Q: What surface of the target does this binder cover?

A: The target is a DUF2487 domain-containing protein from Bacillales. The binder, a helical minibinder of 72 residues, lies across its strands, a loop and the neighbouring helices. All structures and outcomes here are computed predictions, judged at the interface, rather than measurements.

Q: The target sequence is: MKWVSQDIEMFLKEKQYVDTAVLPLLPVSFGDDIKQSVAMTEFISLLSVQLERQFRGRLIMLPGYAYLKSAGEESLLSGLSEWEAELKAQGFKHIFLLTSDSMWKSLEDRLEGGLIWLPSLPLEHMDENYRNSILDDQVKQLLNLFVQKWQNGE

The starting binder, our first baseline, is: MSLRELERELRRVKRQAARVDRQIDRLAEKMERDGASPADIRELLALSEQFGRNKKRIWDLKRQIRAAKAAQ

Backbone model:
Amino acid sequence: MKWVSQDIEMFLKEKQYVDTAVLPLLPVSFGDDIKQSVAMTEFISLLSVQLERQFRGRLIMLPGYAYLKSAGEESLLSGLSEWEAELKAQGFKHIFLLTSDSMWKSLEDRLEGGLIWLPSLPLEHMDENYRNSILDDQVKQLLNLFVQKWQNGE
Amino acid sequence: MSLRELERELRRVKRQAARVDRQIDRLAEKMERDGASPADIRELLALSEQFGRNKKRIWDLKRQIRAAKAAQ
């Protein structure tokens, strides 16, 4: 399910079956890593769309947590912890945090949600058909991670 | 496995995943500098698969550690 008006009416009716929230983590930087931050945000945004298509009935794909890389780790962790607390309070059994930013990997032990880190792919360097094939492979890997988490009761 | 052995294995797998991350970063820098070859993209996908396998192992180890701590 997506965070759009059409889907939210279904979500309210089927809330007990939508037990998984996915929060994309979308970096923004105006520093020397601006191109990298754009590439990560584009990759995670596109991957989120493809992932939602595979598991429409069990998960809700949230709009994403856009954050400034310059804000510092403690400030960013505090903001993300507020998201995790709200999603937990709403009764989601599984919270996944989807990112290409390795900053979150170093903080993983301080997060309650399941952190899913994927290397960003250089989509601007690929022709469209090759890009779509590679994205399908990445979605399949994500689905395998989610299925394992769902089967293990985490 | 004992709790101590499980925690040691978790640390080992996390270190392996970190090495894969650095290989990916170096490959991404090369692709940005020189353009992405088909060989570079195949290598990136292979590294992503290794990372995926390590992540599955990490989650399983964390589950076992939690169970072992609850049994104490």

Binder Leu45 rests against target Ile134. How does binding shift, if at all, with isoleucine in its place?

A: Predicted binding hardly shifts, so leucine stays. The variant has no reliably modelled position on the target, so contacts cannot explain the tie.

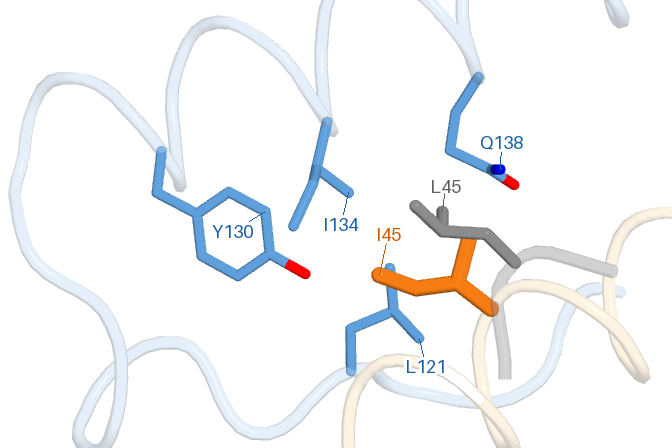
Isoleucine (orange) in place of Leu45 (gray), with target Leu121, Tyr130, Ile134 and Gln138 in blue. Only one of the repeated predictions is pictured each time, with dashes for its possible hydrogen bonds; the text counts only contacts that most of the models share.

Q: Binder Ala28, in the first helix, has no stable target contact. Does glutamine in its place improve the fit?

A: Yes, predicted binding improves greatly, and this becomes the baseline. Gln28 only grazes target Pro119 and Ser120, but elsewhere binder Glu32 gains a hydrogen bond to target Gln36, and binder Leu45 and Ser48 meet target Leu121 and Pro119, respectively. The longer side chain may help seat both helices.

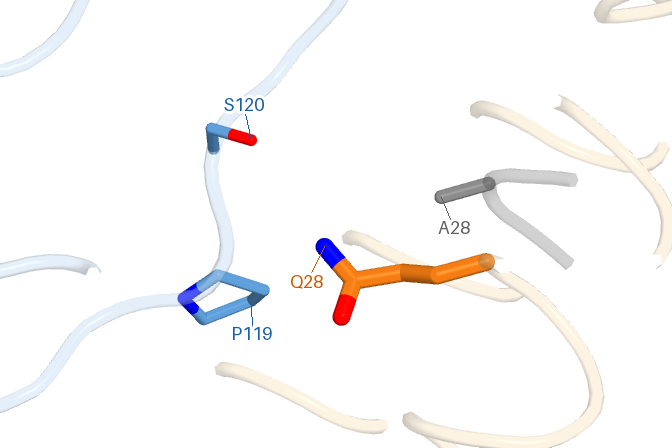
Glutamine in place of Ala28, with target Pro119 and Ser120.

Q: Binder Ser48 touches target Pro119 and hydrogen-bonds to Gln138. True or false: alanine in its place would outperform the baseline.

A: False, it is predicted to underperform. Alanine still meets Pro119, but lacks the hydroxyl that bonds to Gln138, which probably explains the loss.

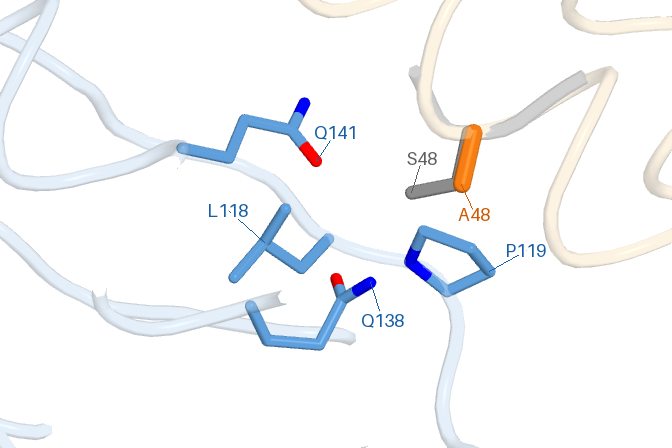
Alanine in place of Ser48, with target Pro119 and Gln138.

Q: Binder Ile41 lies against target Pro122 and Met126. Is lysine in its place an improvement or a regression?

A: A large predicted regression, with no dependable bound arrangement. A charged side chain is probably a poor match for these nonpolar loop residues.

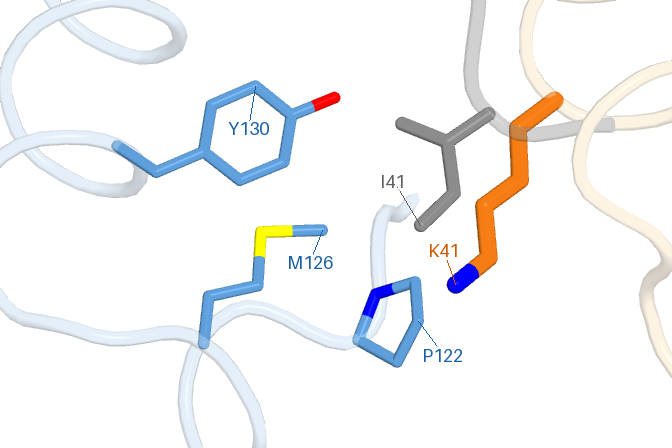
Lysine in place of Ile41, with target Pro122, Met126 and Tyr130.

Q: Binder Asp60 brushes target Gln148, and binder Arg63 leans on target Asn152. How does binding shift with glutamate in place of Asp60 and leucine in place of Arg63?

A: It shifts sharply downward in the prediction. The binder's placement becomes uncertain, and neither substitution can be blamed individually.

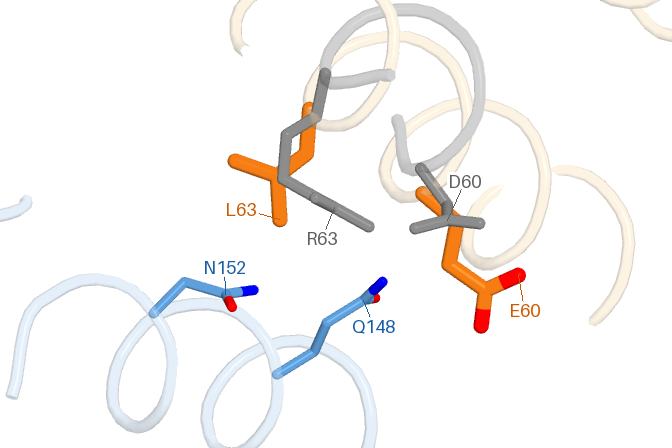
Glutamate in place of Asp60 and leucine in place of Arg63, with target Gln148 and Asn152.

Q: Binder Glu32 touches and hydrogen-bonds to target Gln36. Does valine in its place improve complementarity?

A: No, predicted binding is far worse, and no trustworthy pose emerges. Valine's side chain cannot hydrogen-bond and suits helices less well; either could matter.

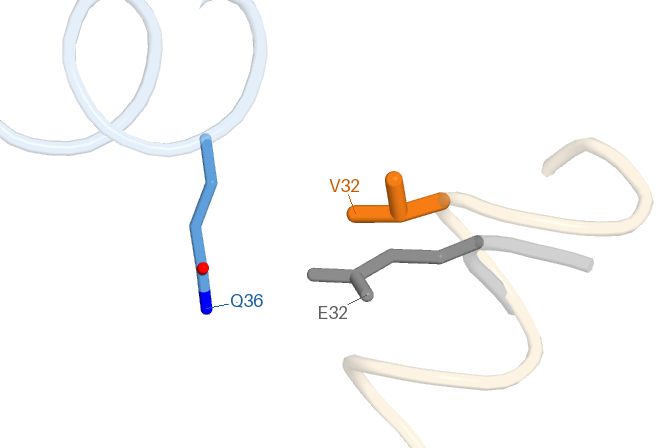
Valine in place of Glu32, with target Gln36.

Q: True or false: serine in place of binder Arg63, the neighbour of target Asn152, would beat the baseline.

A: False, the two are predicted to tie, and arginine stays. Serine hydrogen-bonds to target Glu154, perhaps trading one modest contact for another. Arginine seems dispensable, though that does not show whether leucine is tolerated here.

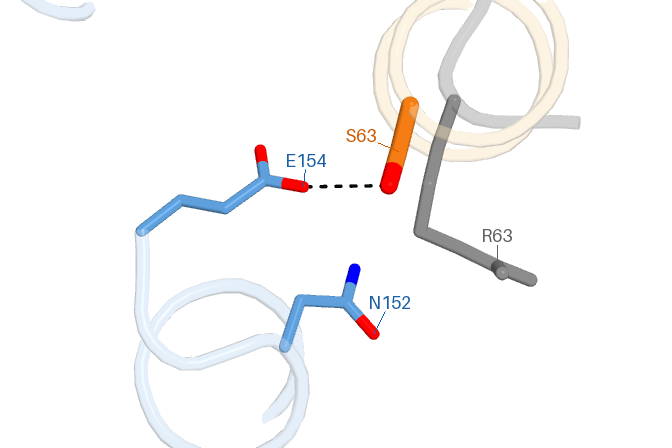
Serine in place of Arg63, with target Asn152 and Glu154.

Q: Binder Phe51 sits against Trp117 on a target strand. Is valine in its place a gain or a setback?

A: A large predicted gain, making this the baseline. Valine keeps the Trp117 contact, while binder Gln28 gains a hydrogen bond to the backbone of target Ser120. A smaller nonpolar group may let the binder settle better around the bulky tryptophan.

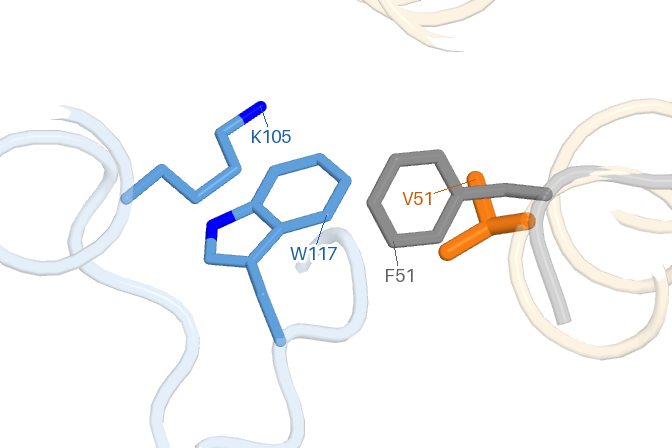
Valine in place of Phe51, with target Lys105 and Trp117.

Q: Binder Trp59 nestles among target Phe96, Gly114, Ile116, Leu145 and Lys149. Which way, if any, does binding move with leucine in its place?

A: Steeply downward, by prediction. Leucine touches only target Gln148 and Lys149. Although hydrophobic, it seems too small to bridge strands and helix as the broad indole ring does.

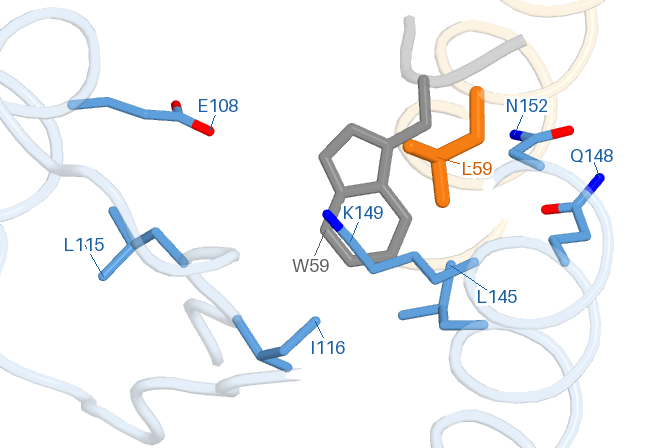
Leucine in place of Trp59, with target Ile116, Leu145, Gln148 and Lys149.

Q: Binder Asp21 forms a salt bridge with target Lys105, and binder Met31 touches target Pro122. Do glutamine in place of Asp21 and valine in place of Met31 improve the interface?

A: No, computed binding is about unchanged, and neither is kept. Glutamine hydrogen-bonds to Lys105 and meets target Trp117, while valine retains Pro122. The backbone of binder Ser48 gains a hydrogen bond to target Gln141, but binder Leu44 loses target Pro119. These changes may cancel out.

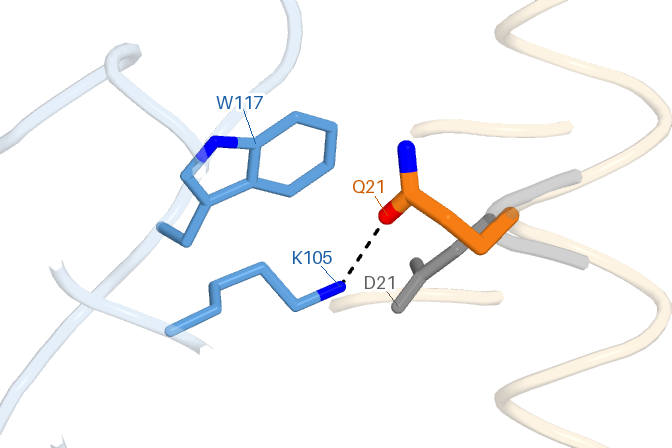
Glutamine in place of Asp21, with target Lys105 and Trp117.

Q: Binder Leu45 contacts target Leu121 and Ile134, while binder Gly52 scarcely reaches target Leu145. True or false: isoleucine in place of Leu45 with leucine in place of Gly52 would outperform the baseline.

A: True, the pair is predicted to bind better, and both carry forward. Ile45 keeps the same partners and Leu52 fits against target Leu118, Gln141 and Leu142, though binder Gln28 loses its bond to target Ser120. Leucine filling space left by glycine is the likelier cause, since isoleucine alone gives a tie, albeit on an earlier baseline.

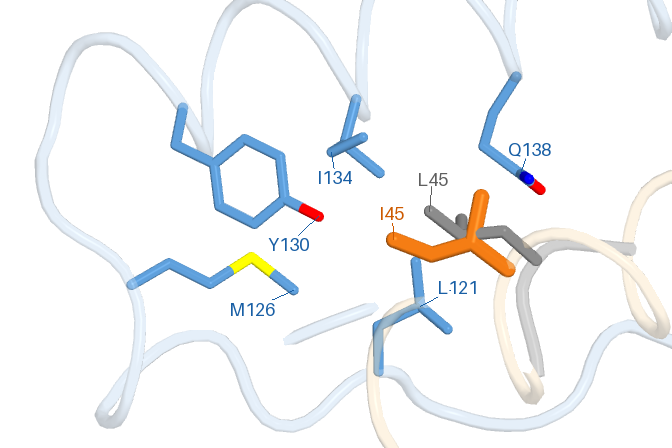
Isoleucine in place of Leu45, with target Leu121 and Ile134.

Q: Binder Asp21 still pairs with target Lys105. Is alanine in its place an improvement or a regression?

A: Neither; it is predicted to perform on par, and aspartate stays. Alanine only skims Lys105, so the salt bridge seems to add little, perhaps because water competes for both charges.

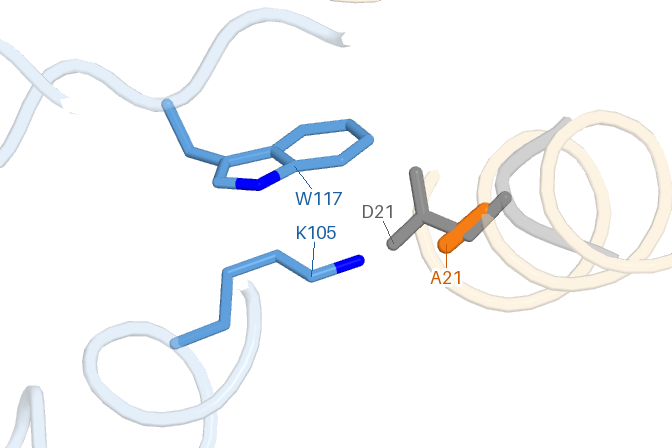
Alanine in place of Asp21, with target Lys105 and Trp117.

Q: How does binding shift with arginine in place of binder Trp59, which still spans the target's strands and helix?

A: Predicted binding shifts downward. Arginine hydrogen-bonds to the backbone of target Leu145 and touches Gln148, but loses the strand contacts. That loss probably hurts, and the like charge of nearby target Lys149 may add repulsion.

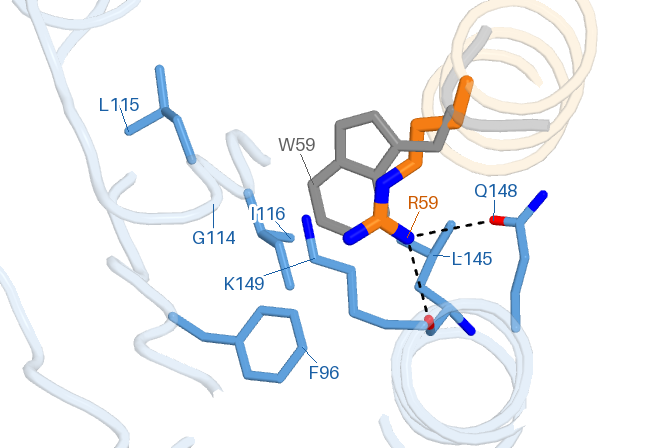
Arginine in place of Trp59, with target Phe96, Leu145, Gln148 and Lys149.

Q: Ala36, in the binder's loop, touches target His125. Does glycine in its place improve the fit?

A: No, modelled binding is much the same, so alanine remains. Glycine makes no lasting target contact, suggesting that touching His125 matters little.

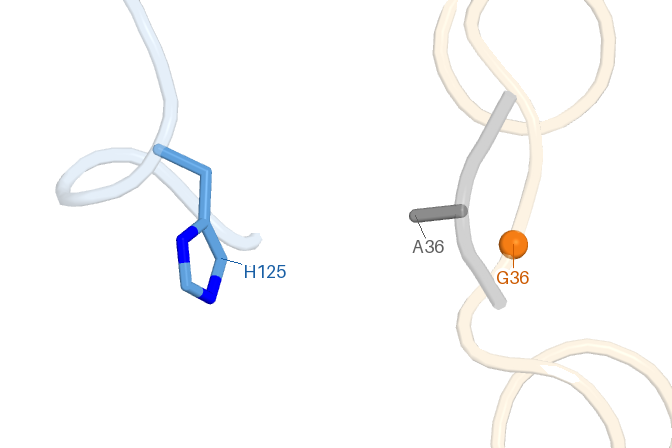
Glycine in place of Ala36, with target His125.

Q: True or false: serine in place of binder Trp59, whose partners include target Phe96 and Ile116, would beat the baseline.

A: False, it is expected to bind less well. Serine hydrogen-bonds to target Lys149 and Glu154, but these polar contacts apparently cannot replace the ring's broad packing.

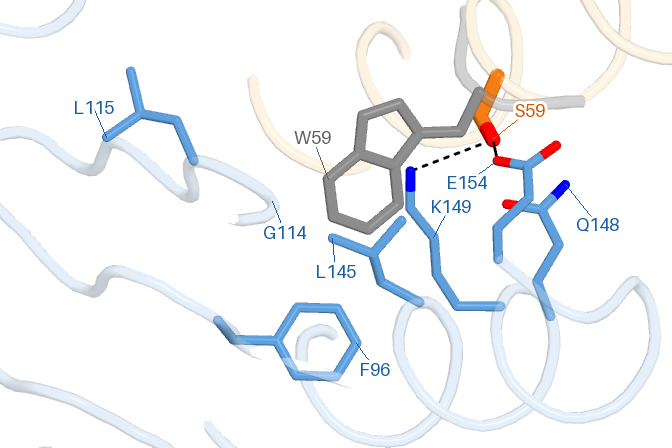
Serine in place of Trp59, with target Phe96, Lys149 and Glu154.

Q: Is asparagine in place of binder Ala36, which rests on target His125, a step forward or back?

A: Neither; the prediction is level, and the baseline stands. Asparagine touches target Pro122 instead, again suggesting a tolerant loop position.

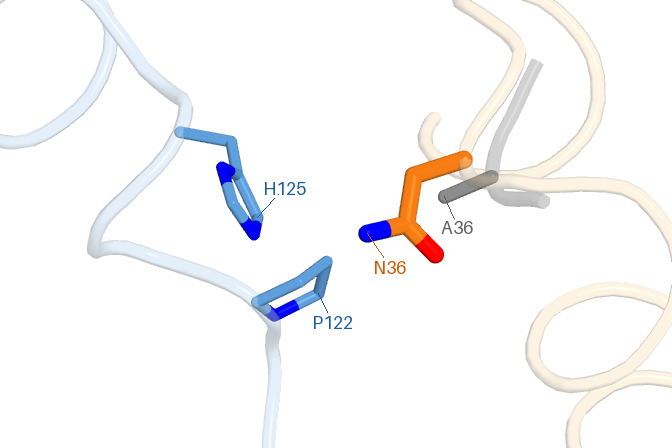
Asparagine in place of Ala36, with target Pro122 and His125.

Q: Which design ranks best overall?

A: The one with glutamine in place of Ala28, isoleucine in place of Leu45, valine in place of Phe51 and leucine in place of Gly52. It is predicted to bind far better than the start, and its interface is modelled with confidence.

Its sequence is: MSLRELERELRRVKRQAARVDRQIDRLQEKMERDGASPADIRELIALSEQVLRNKKRIWDLKRQIRAAKAAQ

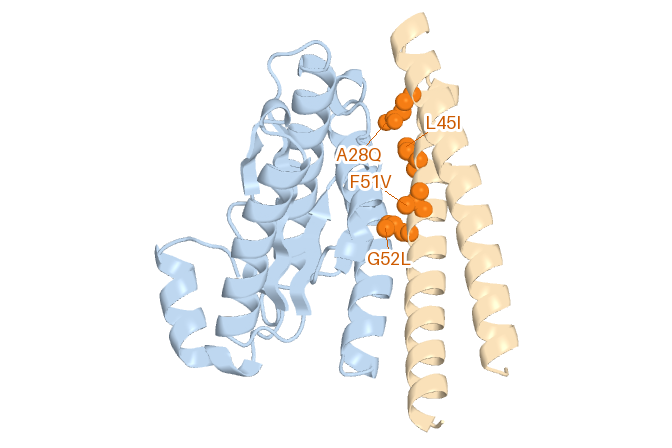
The final complex, with the target pale blue, the binder pale orange and side chains that differ from the start as orange spheres.

Q: What does this target want from a binder?

A: The predictions favor well-sized nonpolar side chains along the binder's second helix. Tryptophan at 59 bridges the target's strands and helix, and outranks leucine, arginine and serine. Compact valine at 51 suits target Trp117, while leucine at 52, seen only alongside isoleucine at 45, reaches target Leu118 and Leu142. Binder positions 41, 44 and 45 cover the patch around target Leu121 and Pro122.

Among polar binder residues, they favor glutamine at 28, glutamate at 32 facing target Gln36, and serine at 48. Binder Lys55 and Lys56 also line the interface, though no variant tests them. Positions 21 and 36 appear tolerant, and 63 accepts serine. The predictions argue against giving up the ring at 59, placing lysine at 41, removing the hydrogen-bonding groups at 32 or 48, and combining glutamate at 60 with leucine at 63.